# Design review: a minibinder for a Paenibacillaceae 3'-5' exonuclease

The starting design is a 65-residue minibinder that lays a strand and two helices against a 3'-5' exonuclease from Paenibacillaceae.

Target sequence: MKTRSFTVIDFETSGLDPRKDRVIEMAAIRCVDGEIASEFSTLVRFDGKLSAKITELTGITDEMTATGMDEDTAFRILNRMIGDHVLIAHNAAFDLGFLHHSLLRIAGRSFPNSFIDTLTISRARHF

Starting binder: QSYRIPGIPGSVLRLPGQPLDPESRELLAKLRKILADYVSSIDSEDEYFERAVELVREFAREVRQ

The two are predicted to dock like this:
């Protein structure tokens, strides 16, 4: 039986280190019983400068992040949206590392959710 | 208007129970169709979730522009 209730998340970031780099775009789609129940996507304000490599990879520029949603607001919306559902992410250690450190910084606590890492599942499929 | 957030370009929020915005209906129909096509196959749950991640990434790109 296929899992039909979950929240899929994806982040774009200013770098690879969740302790010093920041989420610059977040997206989430919540599915309940096989139906899309809610969706959220936003650029997140980042006052630093993005490397040319990050802009090339993501298509996100300094100008775009300068007008993005306030980080505290973005993560509070995301946290309410994901609630306690199973989280889906590719290379989940990466995205969940950013979620963890961002929620600790912003709200003083991490997330309680279980997760499924599509990268780990993909590796298990190949012998 | 209730779907896109004024003053914050490249942002979208729809909460459970809110009606689907006509402007966003086509994007979400594409996403729902890809999920439905995957669910009807014999492929493993792994590919289902990989497609779900790709859909979220596509959604973000559509919203961003």

The binder's strand pairs, backbone to backbone, with the target strand running from E39 to L43. Helix 1 meets target E35 and E39. Helix 2 sets nonpolar side chains against target F6, V8, I29 and I88, and forms salt bridges with target D10, E25 and R125. All structures and outcomes here are computed, and none has been confirmed by experiment.

## 1. R32Q, S41G and V56L

Modeling suggests that these swaps together greatly loosen binding relative to the starting design. Originally, binder R32 forms a salt bridge with target E35, binder S41 grazes target K2, and binder V56 rests on target V8, A27 and I29. The mutant cannot be placed reliably, so its contacts are unknown. A lost charge, a floppier loop or crowding by leucine could each contribute.

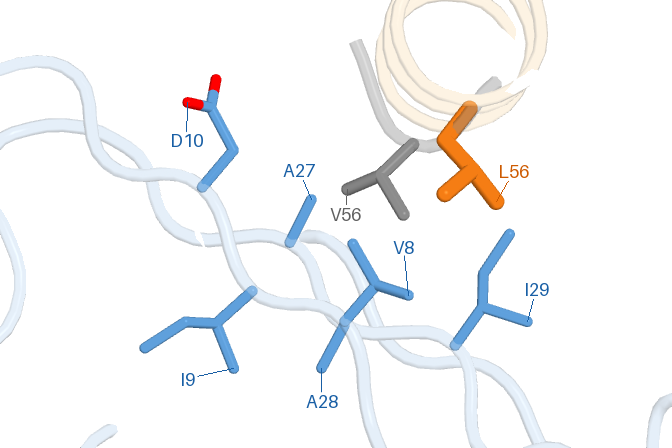
V56L overlaid on the earlier design's pose near target V8, A27 and I29, with the old side chain gray, the new one orange and target residues blue. These views use one predicted model apiece and draw its polar contacts as dashes; the text follows the consensus of the predictions, so the two can differ.

## 2. R14F

The R14F swap seems to hurt predicted binding. On the binder's strand, R14 hydrogen-bonds to the backbone of target I36 and A37, and holds target E39 through both backbone pairing and a salt bridge. No trustworthy pose emerges for the mutant. Phenylalanine's side chain offers neither charge nor hydrogen-bond donors, which probably makes it a poor partner for this polar edge.

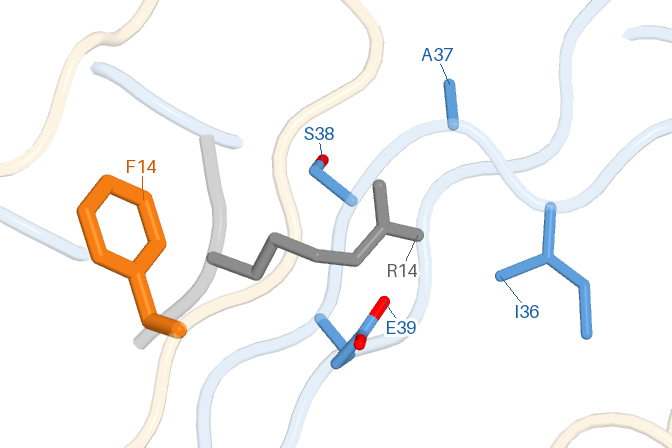
R14F overlaid on the earlier design's pose, beside target I36, A37, S38 and E39.

## 3. V63Q

The predicted verdict on V63Q is sharply reduced binding. Binder V63, near the end of helix 2, sits against target S41. The mutant's position on the target is uncertain, but a longer, polar side chain may fit badly where the compact valine lies.

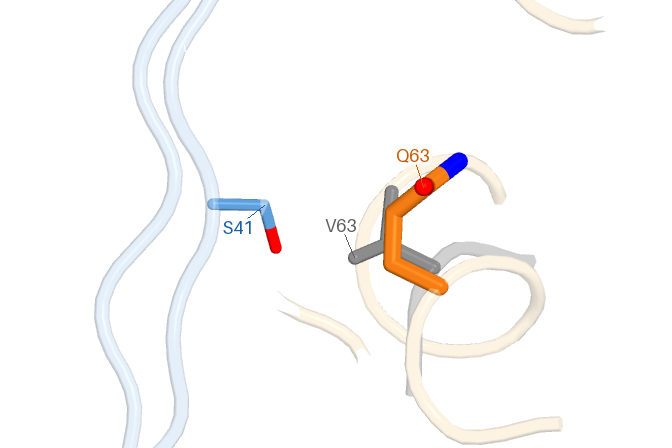
V63Q beside target S41.

## 4. V63F

The binder bearing V63F is predicted to underperform the current lead, still the starting design, by a wide margin. Phenylalanine keeps the side chain facing target S41 nonpolar, yet it too yields no dependable complex. Since glutamine and phenylalanine are both larger than valine, limited room is a likelier shared explanation than polarity.

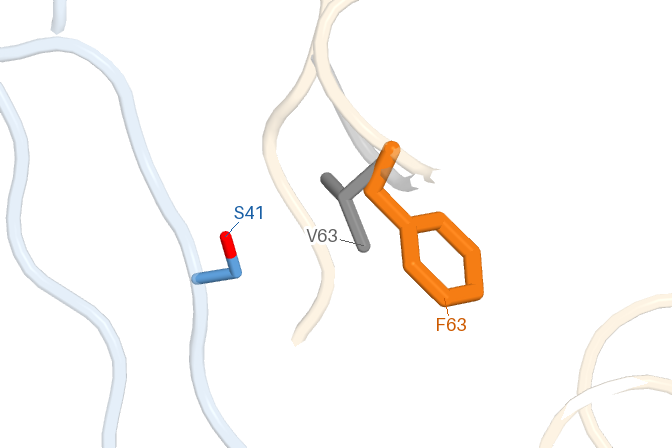
V63F next to target S41.

## 5. P9N

Computed binding by the P9N mutant resembles that of the current lead. Proline in this binder loop only brushes target L43 and T67, and asparagine does the same. Neither side chain appears to contribute much, and the swap is not kept.

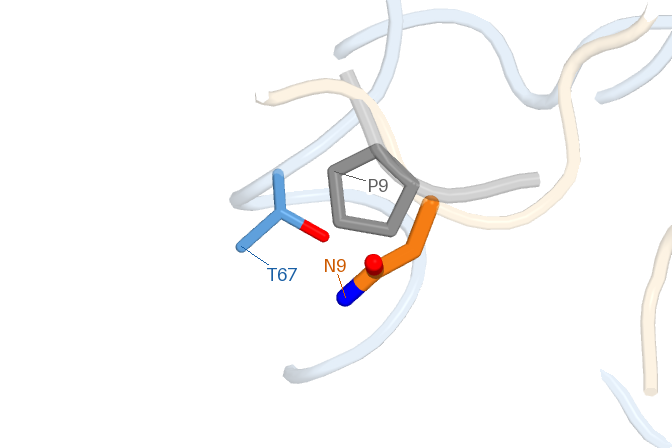
P9N near target T67.

## 6. V56L

Modeling suggests that V56L alone loosens binding severely compared with the current lead. Binder V56 fits against V8, A27 and I29 on the target's strands, and the mutant has no reliable placement. Leucine's extra carbon and different branching may prevent helix 2 from seating. This swap could account for the first mutant's result by itself, though that does not show R32Q and S41G to be harmless.

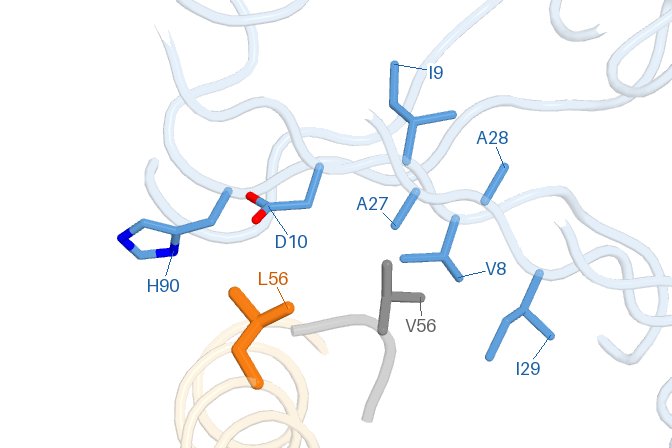
V56L overlaid on the earlier design's pose, among target V8, D10, A27, I29 and H90.

## 7. L35Y

The L35Y swap seems to help predicted binding, and this mutant becomes the current lead. On binder helix 1, leucine makes only glancing contact with target C31 and I36. Tyrosine lies against target R4, F6 and G34 and hydrogen-bonds to the backbone of R4 and G34. Elsewhere, backbone hydrogen bonds appear from binder R14 to target S38 and from binder D43 to target K2. The gain plausibly comes from giving an underused position both a ring for packing and a hydroxyl suited to exposed loop backbone.

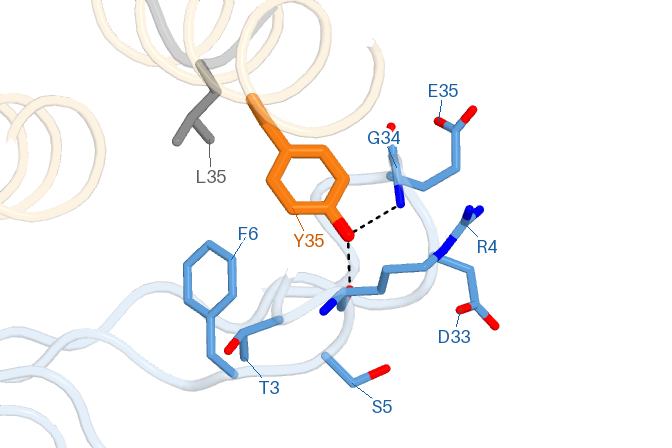
L35Y, with the old binder overlaid on the new pose, near target R4, F6 and G34.

## 8. R64W

For R64W, the computed verdict is much weaker binding than the new lead. Binder R64 forms a salt bridge with target E25, hydrogen-bonds to the backbone of target T58, and lies along target L43, I60 and M64. The mutant's pose is unresolved. Tryptophan offers nonpolar surface, but probably cannot replace a flexible chain that ends in a positive charge.

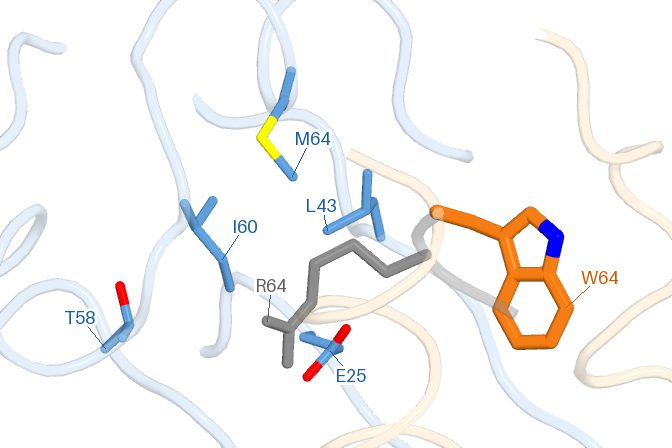
R64W overlaid on the earlier design's pose, among target E25, L43, T58, I60 and M64.

## 9. S11Y

The binder carrying S11Y is expected to fall far short of the current lead. There, binder S11 touches and hydrogen-bonds to target T42, between the backbone links made by binder G10 and V12. No convincing complex is found with tyrosine, whose bulk may disturb the close pairing of the strands.

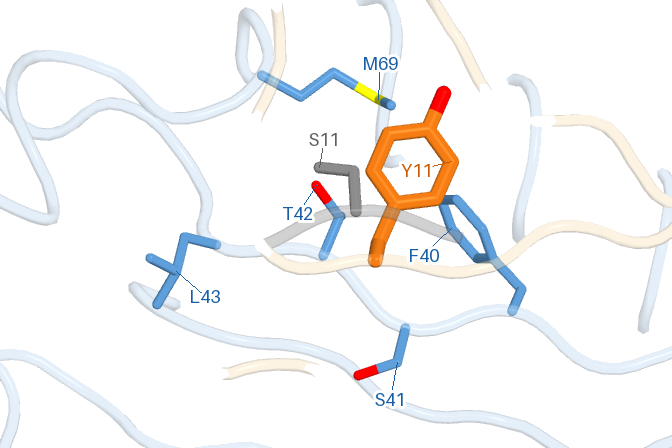
S11Y with target F40, S41, T42, L43 and M69.

## 10. E45M, Y48W and A60N

Predicted binding by this mutant trails far behind that of the current lead. All three positions lie on binder helix 2: E45 hydrogen-bonds to target T3, Y48 leans on target F6, and A60 skims target E25, A27 and S41. Methionine should give up those hydrogen bonds, while the other swaps add bulk. With no reliable pose and simultaneous changes, the blame cannot be assigned.

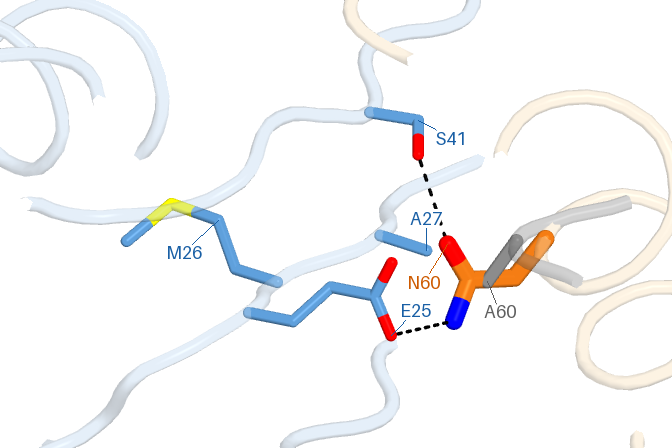
A60N near target E25, M26, A27 and S41.

## 11. I5L, I8S and G10I

The modeling points to far looser binding with these loop swaps than with the current lead. Binder I5 lightly touches target M69, binder I8 covers target G68 and M69, and binder G10 makes a backbone hydrogen bond with target L43. The mutant's contacts cannot be established. Serine may remove useful nonpolar contact, and isoleucine may resist a backbone shape that glycine allows, but neither effect is isolated.

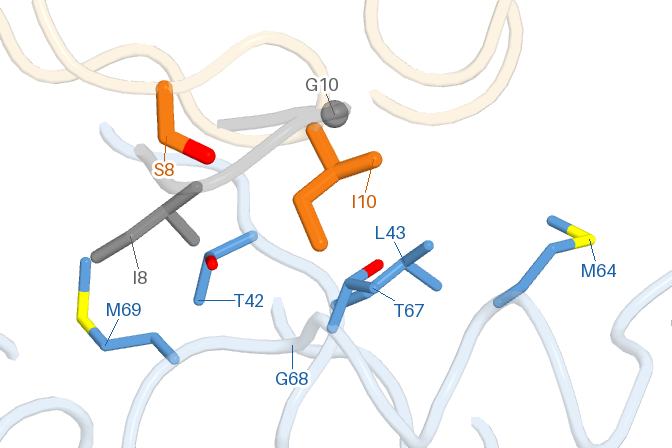
G10I and I8S near target T42, L43, G68 and M69.

## 12. E45F

The E45F swap appears to hurt badly in the prediction. Binder E45 hydrogen-bonds to target T3, including its backbone, which a phenylalanine side chain cannot do. The mutant has no credible pose, but the result suggests that this polar contact matters, as it may also have in the mutant containing E45M.

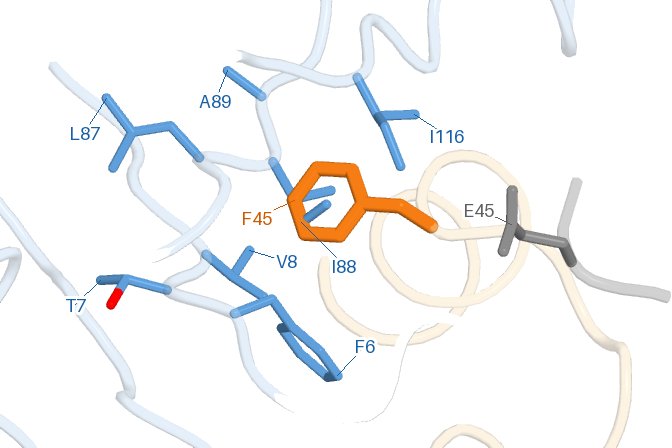
E45F overlaid on the earlier design's pose, with target F6, V8, I88 and I116.

## 13. V12Y, L31F and V53I

The predicted verdict on this trio is greatly improved binding, and all three swaps join L35Y in the current lead. Binder Y12 keeps valine's backbone pairing with target S41 and adds contact with target E39. On helix 1, L31 touches target I29 and I36, whereas F31 spreads across target F6, C31, G34, E35 and I36. On helix 2, V53 meets target A89 and T118, whereas I53 sits among target V8, I88 and A89, a more uniformly nonpolar setting.

Elsewhere, binder P9 gains contact with target T67, and binder L27 with target I36 and E39. The hydrogen bonds from binder S11 to target T42 and from binder D43 to target K2 disappear, as does the contact of binder Y35 with target F6. Fuller packing probably outweighs these losses, although no single swap can take the credit.

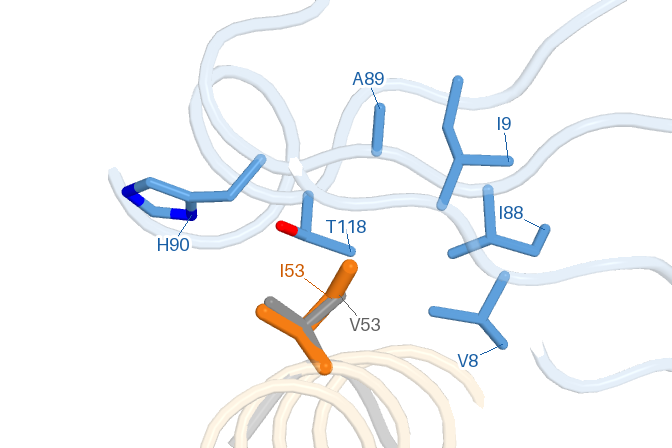
V53I among target V8, I88, A89 and T118.

## 14. F59K

The binder bearing F59K is predicted to perform far worse than the current lead. On helix 2, F59 rests against target E39 and S41, the same stretch that the binder's strand pairs with. The mutant cannot be positioned with confidence. Although lysine could in principle pair with target E39, the site seems to prefer a broad ring to a flexible, charged chain.

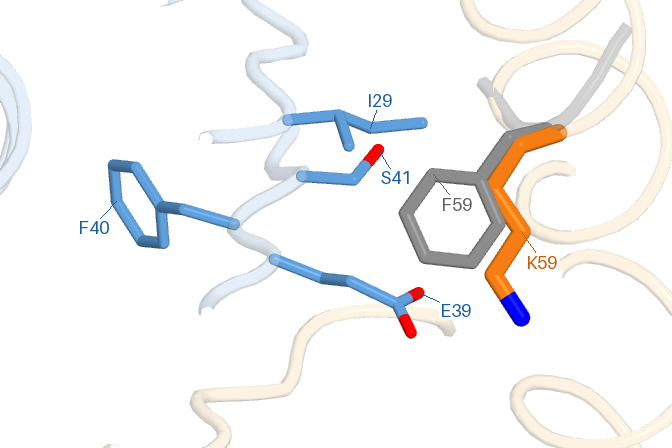
F59K beside target I29, E39, F40 and S41.

## 15. F31I, R32I and F49R

Modeled binding by this mutant falls far below that of the current lead. Binder F31 covers the patch around target F6 and I36, binder R32 pairs with target E35, and binder F49 nestles against target T3, F6, I88 and I116. The swaps remove both rings and the charge behind a salt bridge, and bring arginine to a largely nonpolar site. Any of these could be costly, and there is no dependable structure to distinguish them.

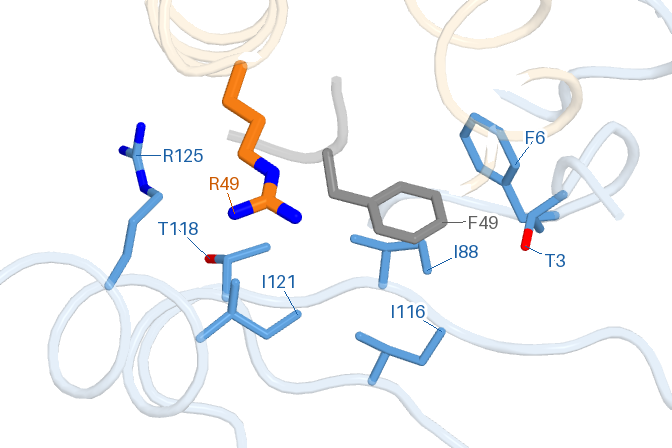
F49R overlaid on the earlier design's pose, near target T3, F6, I88 and I116.

## 16. D46P, R57K and V63I

The modeled complex suggests that these helix 2 swaps loosen binding relative to the current lead. Binder P46 keeps aspartate's contact with target I121 and adds target R125. Binder K57 preserves the salt bridge to target D10, and binder I63 still meets target S41.

Contacts also shift along helix 1. Binder L27 leaves target I36 and E39, binder L28 trades target E35 for E39, binder F31 gains target I29, and binder Y35 hydrogen-bonds to the backbone of target R4. These mixed changes do not clearly explain the decline.

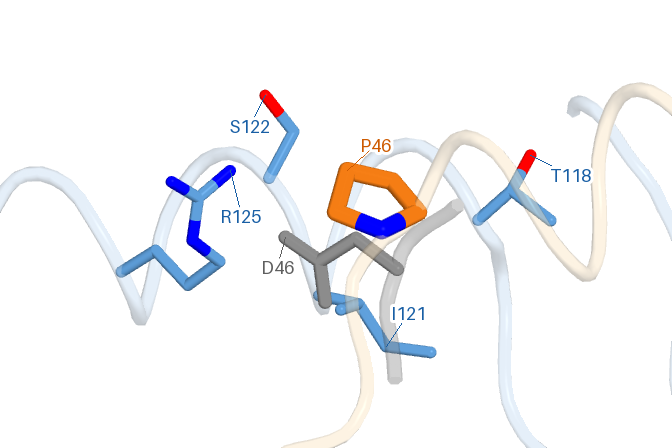
D46P with target T118, I121, S122 and R125.

## 17. Y35W

The Y35W swap seems to hurt computed binding, so tyrosine stays. In the current lead, binder Y35 lies against target D33 and G34. Tryptophan instead contacts target F6 and I36 and hydrogen-bonds to the backbone of target G34, while binder A52 gains target F6 and V8. However, binder P9 leaves target T67, binder G10 loses its backbone bond to target L43, and a hydrogen bond from binder R14 moves from target I36 to A37. The larger ring may gain local contact at the expense of strand pairing farther away.

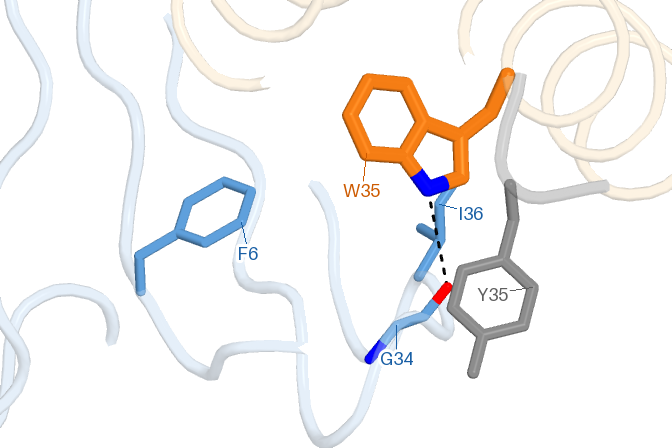
Y35W, with the old binder overlaid on the new pose, beside target F6, G34 and I36.

## The final design and what the target wants

The best design overall is mutant 13, which carries V12Y, L31F, L35Y and V53I and is predicted to bind far better than the start.

Final binder: QSYRIPGIPGSYLRLPGQPLDPESRELLAKFRKIYADYVSSIDSEDEYFERAIELVREFAREVRQ

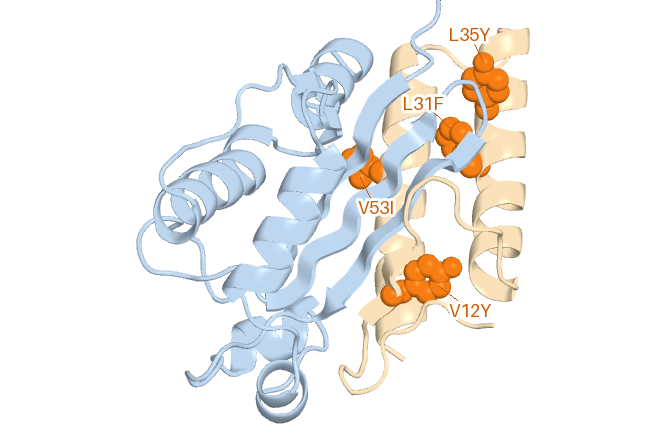
The whole final complex, with the target pale blue, the binder pale orange and the side chains that differ from the start as orange spheres.

The predictions favor a binder whose G10, Y12 and R14 pair with the backbone of target L43, S41 and E39, with a small residue at binder position 11. On helix 1, they favor tyrosine over leucine or tryptophan at position 35, beside the target's G34 loop. Binder Y12, F31 and I53 are supported as a set that adds packing.

Along helix 2, the preferred binder has compact valines at 56 and 63 and a ring at 59. It also retains F49 on the nonpolar patch around target F6 and I88, though that residue is never changed alone. Its main polar anchors appear to be R14 with target E39, E45 with target T3, and R64 with target E25.

The predictions argue against trading those anchors for aromatic rings, adding bulk at binder positions 11, 56 or 63, or putting lysine at 59. They favor added packing where it leaves the strand pairing and polar anchors in place.